The binder covers a surface of a DUF4258 domain-containing protein from Phycisphaerae where hydrophobic side chains, mostly on strands and loops, lie among arginines and acidic residues.

Target sequence: MRGMDAKARRALRTIRGCVRSERYIVLPHFTQQMDRRGLFWPDVLAVLDDPAEVKAQGFDRFSRRKWILTGTAADGLGVEIVCVLDVDERGEVTVFITIY

Starting binder, a 93-residue minibinder: MTLAERARRLRAEIDEVGRRYEEAKRNPPPASPEAYEELMKKLRQDLIAVRWAKGEVDRAEASGDPDNLEAALNLMESMIAHFREILEEIYPQ

Computed backbone of the complex, before any changes:
């Protein structure tokens, strides 16, 4: 992983922490896209473990920064994961919006 | 039904969701403890999602945009429905 700036590294650490602590939300559209592509949760984990790129791109409807993690699923296919970082009363949470 | 009436109904359903989660924790079914543990993890994830969706409804109401509110309500309703599906797998009728 080359050229990742400090904000992207912090975002990746937060996302990984959220997944490890089971503090994440998978939106219905994300699940639909996984089904369409024949992807499973281990494919998402593979991208989080070794993403080719992590970048900020765009905002959601409440002006939260969207993060895109680009990588390879377990079967070698390219994937892009779109998520936002949010906070609830118990701490940080990652919201998985869609996957391409 | 108005968006305000829909929001009140769905918020009331969150209280029921919380109670049913606690009941499921206290009352494991007599068979298949491995399946029960796996389903309880999914149920907990859905509870987190439902509570987060309530926050989305709060934010959408504050925004004053009825399209945002309707989208947030659709999302919350979907997550409550999924919670109930998992609960039915734990306690089939």
């Amino acid at each position: 992983m080359r050229g990742m700036d400090a904000k992207a590294r912090r975002a990746l650490r937060t996302i990984r922490g959220c997944v490890r602590s089971e503090r994440y939300i998978v939106l219905p559209h994300f699940t639909q896209q996984m089904d369409r592509r024949g992807l499973f949760w281990p494919d998402v984990l593979a991208v989080l473990d070794d993403p080719a790129e992590v970048k900020a791109q765009g905002f959601d409807r409440f002006s939260r920064r969207k993060w895109i993690l680009t990588g390879t699923a377990a079967d070698g296919l390219g994937v892009e994961i779109v998520c936002v970082l949010d906070v609830d009363e118990r701490g940080e949470v990652t919201v998985f919006i869609t996957i391409y | 039904m108005t968006l305000a009436e829909r929001a009140r109904r769905l918020r009331a359903e969150i209280d029921e969701v919380g109670r049913r989660y606690e009941e499921a924790k206290r009352n494991p079914p007599p068979a298949s403890p491995e399946a029960y543990e796996e389903l309880m993890k999914k149920l907990r994830q859905d509870l987190i999602a439902v509570r987060w969706a309530k926050g989305e409804v709060d934010r959408a109401e504050a925004s004053g945009d009825p399209d945002n509110l309707e989208a947030a309500l659709n999302l919350m309703e979907s997550m409550i429905a999924h919670f109930r599906e998992i609960l039915e797998e734990i306690y089939p009728q």

Binder helix 2 runs across target E22, I25, L27, V95, F62, R64 and D86, while helix 3 meets target L27, P28 and R61. Every structure and outcome here reflects how a predictive model sees the interface, and none comes from an experiment. Each trial mutates the reference, meaning the best binder so far.

## Trial 1

E56D with A60F is strongly disfavored by the calculation. In the reference, both helix 2 residues touch target F62, and E56 forms a salt bridge with target R64. Aspartate may fall short or phenylalanine may crowd the site, but no reliable pose emerges to tell.

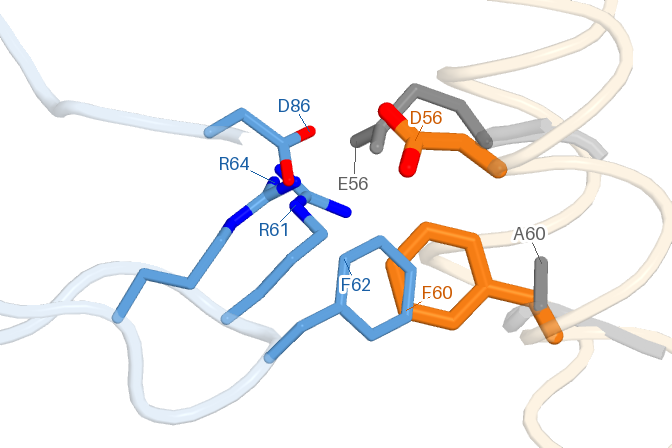
E56D and A60F overlaid on the reference pose near target F62, R64 and D86, with old side chains gray, new ones orange and target residues blue. In every panel, a dashed line is a polar contact in that particular model; the description keeps to bonds found in a majority of the models.

## Trial 2

With I48L and L75S, predicted affinity is much lower. Leucine at 48 keeps the contact with target I25, whereas the small, polar serine on helix 3 gives up L75's packing against target L27 and P28. That loss is the likelier cause.

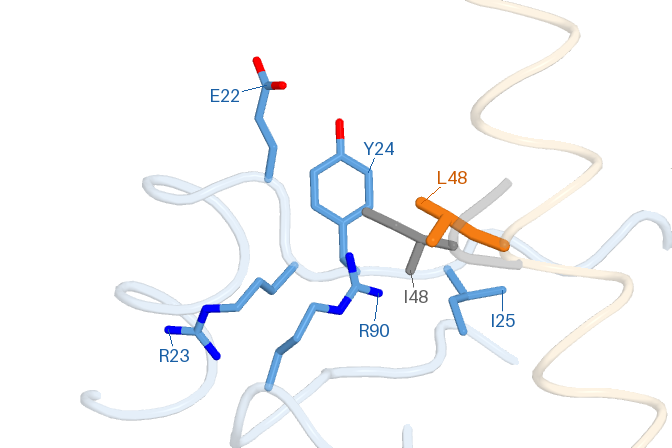
I48L beside target R23, Y24 and I25.

## Trial 3

The calculation strongly disfavors V17I with W52R. V17, on helix 1, has no stable target contact. W52 covers target I25, L27 and V95 and hydrogen-bonds to target D86. The variant cannot be placed with confidence, plausibly because arginine suits that hydrophobic patch poorly.

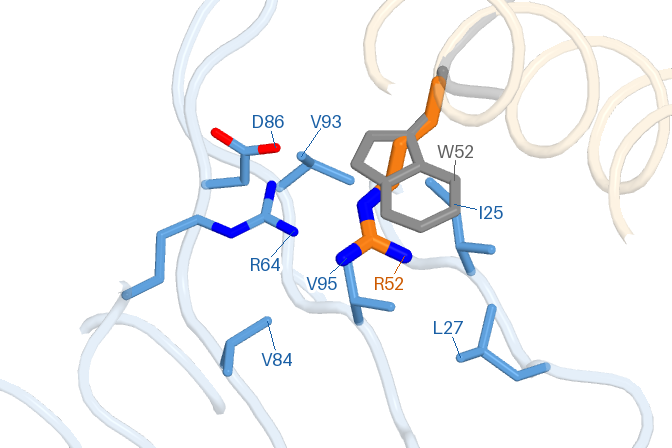
W52R overlaid on the reference pose among target I25, L27, D86 and V95.

## Trial 4

E56G and S78V give far lower predicted affinity and an uncertain pose. Glycine removes the side chain that pairs with target R64 and may loosen helix 2. S78, on helix 3, only grazes target P28, though valine could also contribute to the drop.

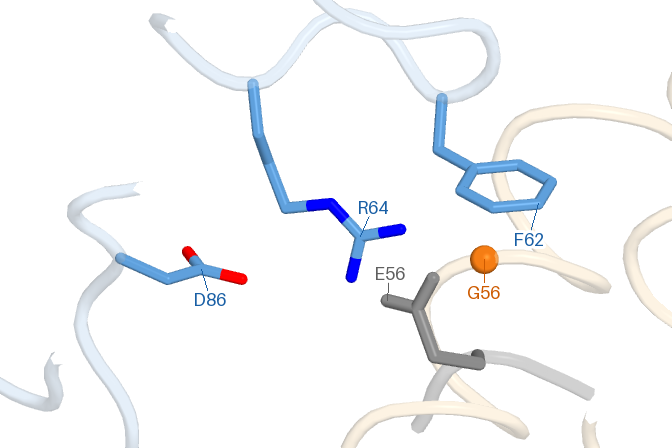
E56G with target F62, R64 and D86.

## Trial 5

A49D with S78D is heavily disfavored by the calculation. The binder's A49 rests on target I25 and its S78 lies near target P28. No dependable pose results, perhaps because both mutations bring charge up to nonpolar groups.

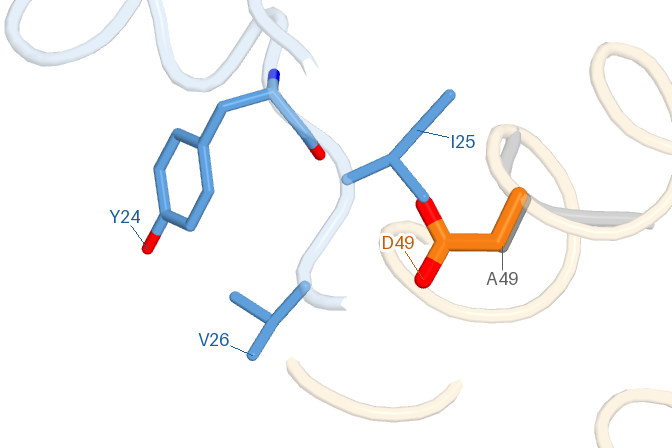
A49D overlaid on the reference pose by target Y24, I25 and V26.

## Trial 6

Predicted affinity falls sharply with W52Y and A60S. Tyrosine may not reproduce tryptophan's broad cover and its bond to target D86, while serine puts a hydroxyl beside target F62. With the pose unresolved, both explanations remain inferences.

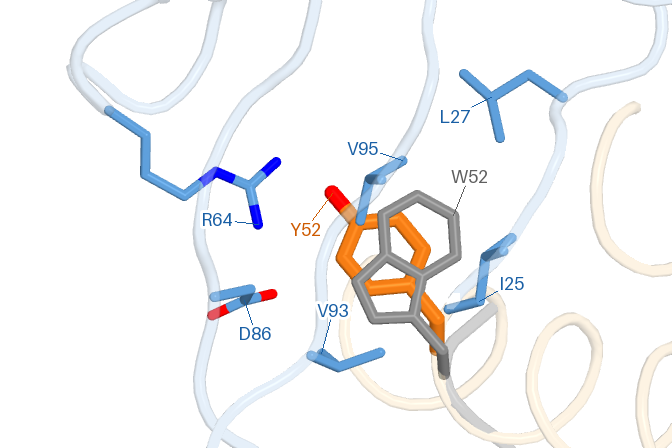
W52Y overlaid on the reference pose near target I25, L27, D86 and V95.

## Trial 7

A60F, now with M79I, is strongly disfavored by the calculation. M79, on helix 3, brushes target I25, L27 and P28. Both variants carrying F60 lack a convincing pose, which suggests limited room beside target F62, although neither isolates it.

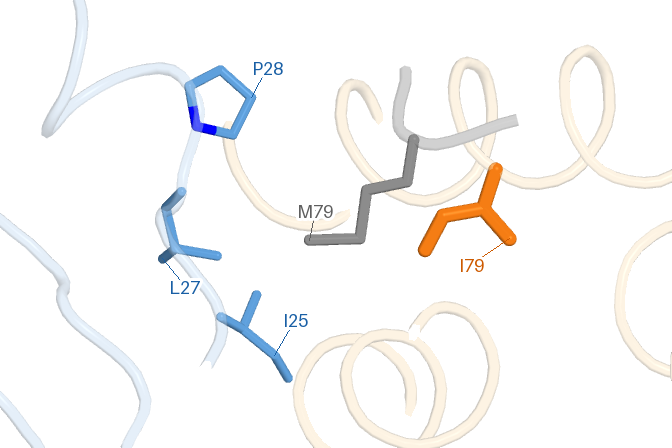
M79I facing target I25, L27 and P28.

## Trial 8

For Q45A with N68H, predicted affinity is much lower. Q45, on helix 2, hydrogen-bonds to the backbone of target E22, and N68, on helix 3, to target R61. Disturbing both ends of the interface may explain why the variant has no trustworthy pose.

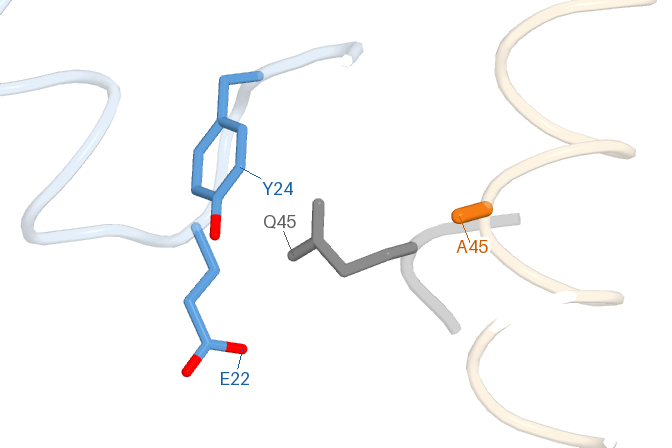
Q45A beside target E22 and Y24.

## Trial 9

D46N with I48L is favored by the calculation and becomes the reference. Leucine holds target I25 and adds target R23, perhaps because its branch sits farther from the backbone. Position 46 makes no lasting target contact before or after, but losing its charge could matter. The result points further toward L75S as the liability in trial 2.

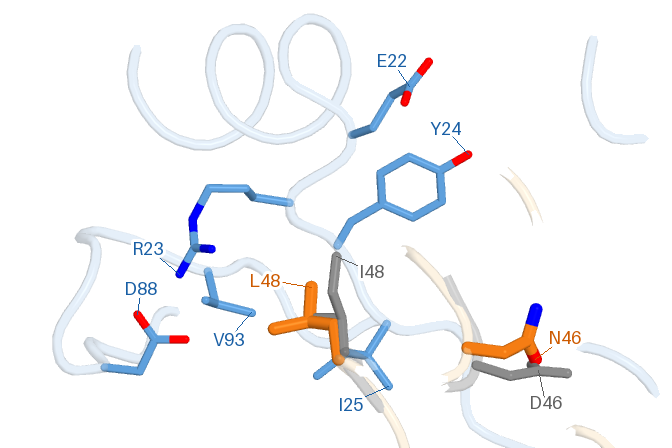
I48L and D46N with target E22, R23, Y24 and I25.

## Trial 10

K41R and A71T give higher predicted affinity, and both are carried forward. On helix 2, arginine preserves lysine's packing and salt bridge with target E22. On helix 3, threonine packs against target R61, which alanine only skims. Binder Q45 also picks up packing on target E22, so closer fit at both edges may account for the gain.

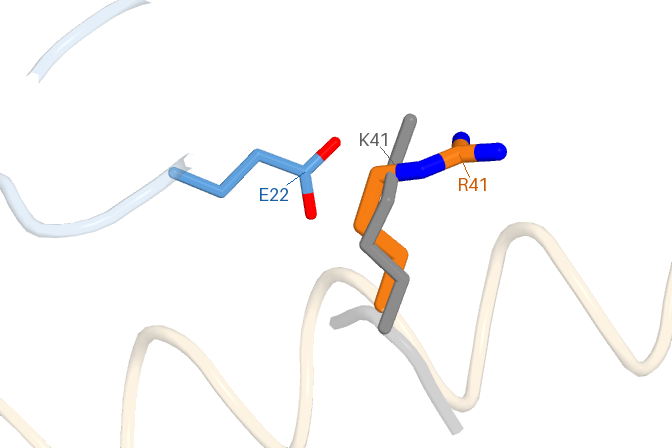
K41R next to target E22.

## Trial 11

The calculation strongly disfavors L48F with E56P. Phenylalanine adds target Y24 and V93, but proline loses the salt bridge to target R64 and probably distorts helix 2. Consistent with that, binder W52 leaves target L27 and binder R59 leaves target F62.

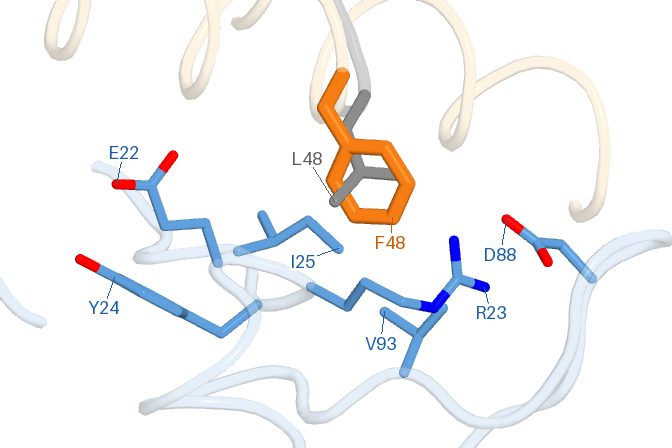
L48F among target R23, Y24, I25 and V93.

## Trial 12

L48A with N68D lowers predicted affinity substantially. Alanine scarcely reaches target I25, and binder A49 loses that residue too. D68 gains a salt bridge to target R61, but binder T71 no longer packs there. The new charge pair apparently cannot offset the lost packing.

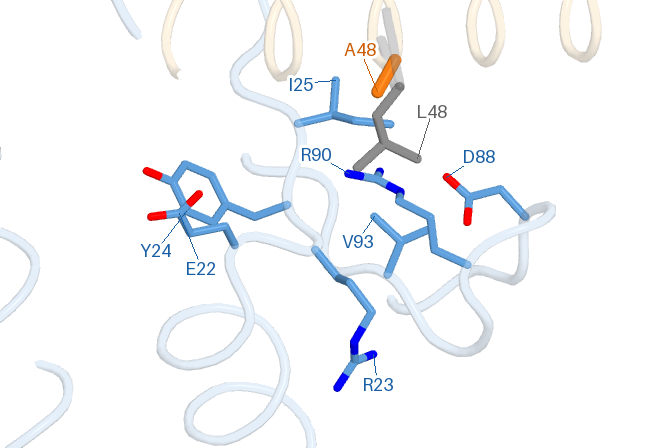
L48A near target R23, I25 and R90.

## Trial 13

Pairing L48A with N68E is also strongly disfavored by the calculation. Alanine now only grazes target R90. Glutamate lies against target R61 without a salt bridge, and binder T71 again loses its contact. The shared result suggests that position 48 needs more bulk.

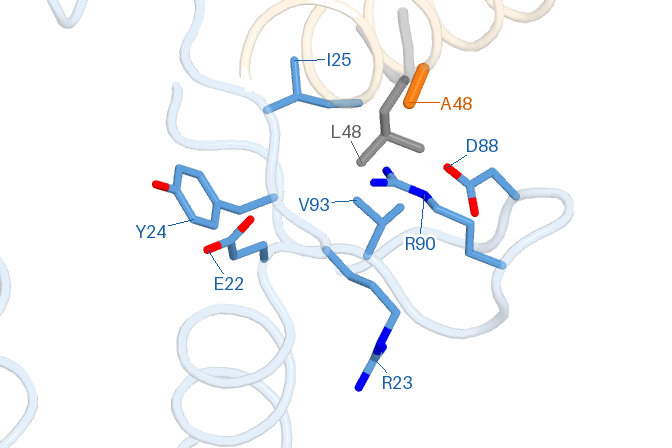
L48A with target Y24, I25 and V93.

## Trial 14

Predicted affinity is far lower with R44H and L75I. Histidine, shorter and mostly neutral, loses the salt bridge from helix 2 to target E22. Isoleucine drops target P28 and barely reaches target L27, suggesting that shape matters at 75 as well as hydrophobicity. Either loss could be responsible.

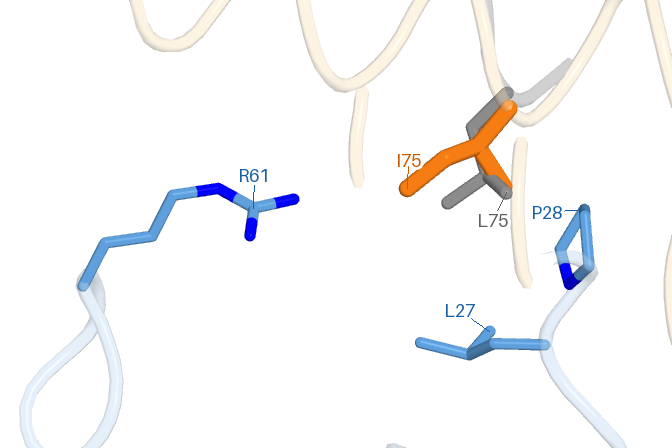
L75I beside target L27, P28 and R61.

## Trial 15

N68D with T71A is disfavored by the calculation. Aspartate packs on target R61 and forms a salt bridge with it, while alanine loses threonine's contact. The decline is milder than in trial 12, where L48A accompanies N68D, supporting the value of leucine at 48.

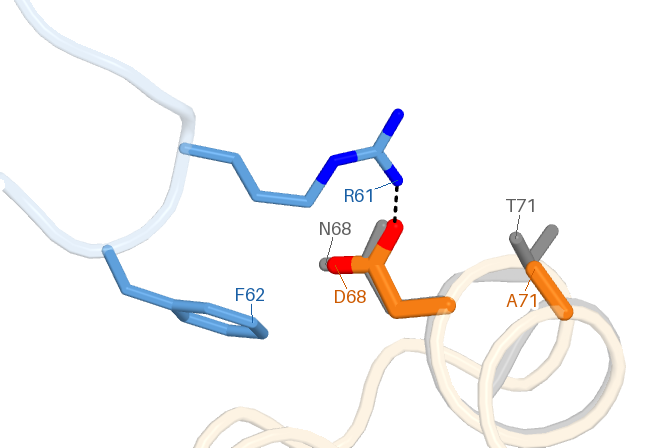
N68D and T71A near target R61 and F62.

## Trial 16

E56W and A72E bring a steep fall in predicted affinity. Tryptophan cannot replace the charge pair with target R64 and may be too large. A72, on helix 3, lightly touches target R61, but without a credible pose the glutamate's effect is unknown.

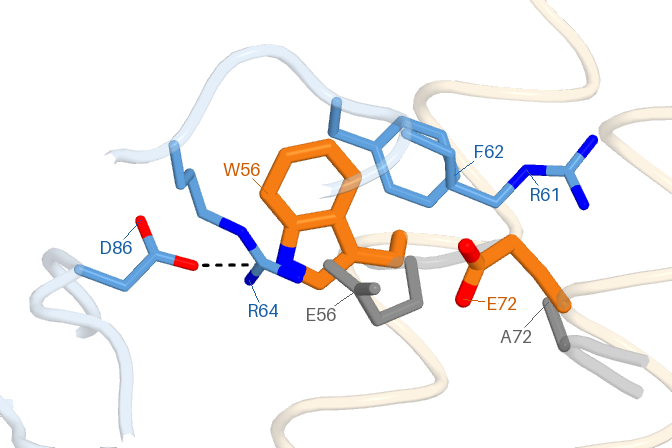
E56W and A72E with target R61, F62, R64 and D86.

## Trial 17

With L48Q and E56Q, predicted affinity is lower. Q48 keeps target I25 and hydrogen-bonds to the backbone of target E22 and Y24, but leaves target R23. Q56 hydrogen-bonds to target R64 and D86, giving up the salt bridge and the packing on target F62. The new bonds seem an incomplete replacement.

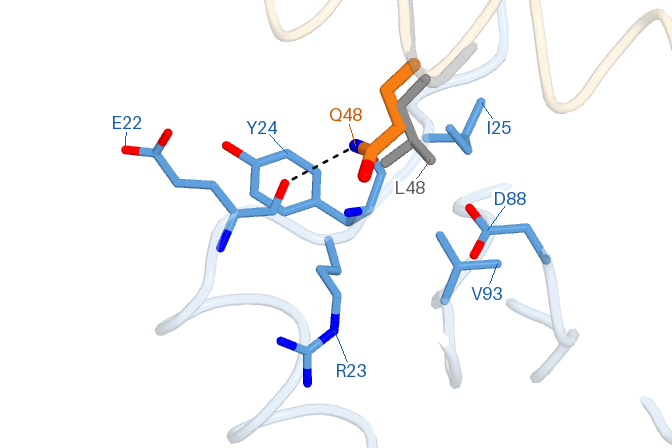
L48Q beside target E22, Y24 and I25.

## Trial 18

Y21L with R41K is favored by the calculation and becomes the reference. Position 21, on helix 1, stays off the target, and the restored lysine touches target E22 without a salt bridge, so these contacts do not explain the gain. A shift in packing might: binder L48 gains target V93, and binder S78 and M79 gain target P28 and L27 respectively, although binder L75 leaves P28.

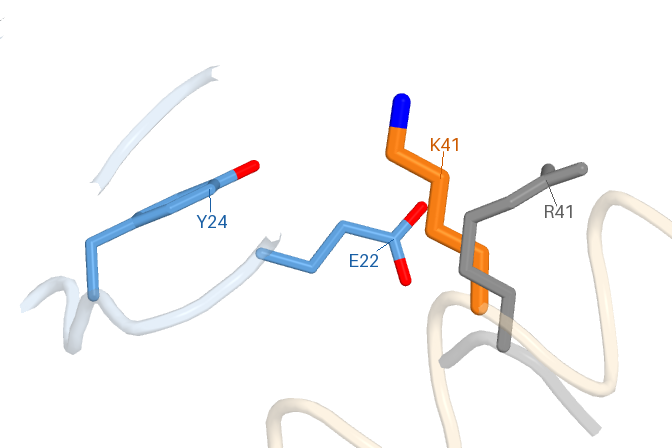
R41K by target E22 and Y24.

## What the target wants

The best design overall comes from trial 18 and carries Y21L, D46N, I48L and A71T. Its modelled interface is confident, and its predicted affinity is much higher than the starting binder's.

Final sequence: MTLAERARRLRAEIDEVGRRLEEAKRNPPPASPEAYEELMKKLRQNLLAVRWAKGEVDRAEASGDPDNLETALNLMESMIAHFREILEEIYPQ

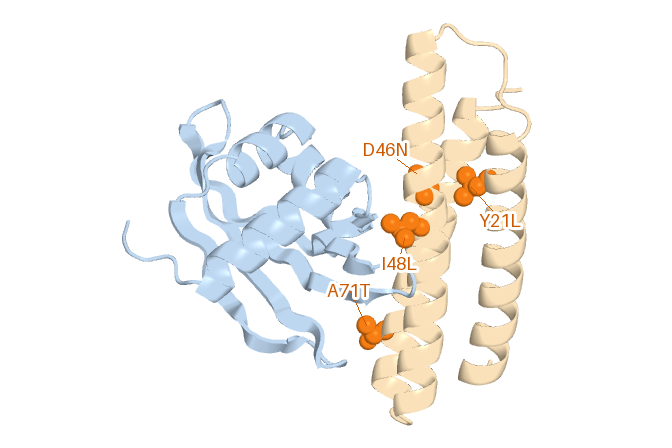
The final complex, with the target pale blue, the binder pale orange and side chains that differ from the start as orange spheres.

Because the mutations come in pairs, preferences at single positions are inferred. The predictions favor a hydrophobic center: binder L48, A49 and W52 around target I25, with the tryptophan also covering target L27 and V95 and bonding to target D86. Binder L75, S78 and M79 extend this cover over target L27 and P28.

At the edges, they favor long charged side chains: binder R44 for target E22, binder E56 for target R64 and binder R59 for target D86. Target R61 appears best served by neutral, polar N68 and T71, and binder Q45 ends up against target Y24.

The calculation disfavors variants that shrink 48, replace W52, E56 or L75, put charge at 49 or 78, add bulk at 60, or make 68 acidic. An added salt bridge or hydrogen bond does not raise predicted affinity in the trials where it comes with lost packing.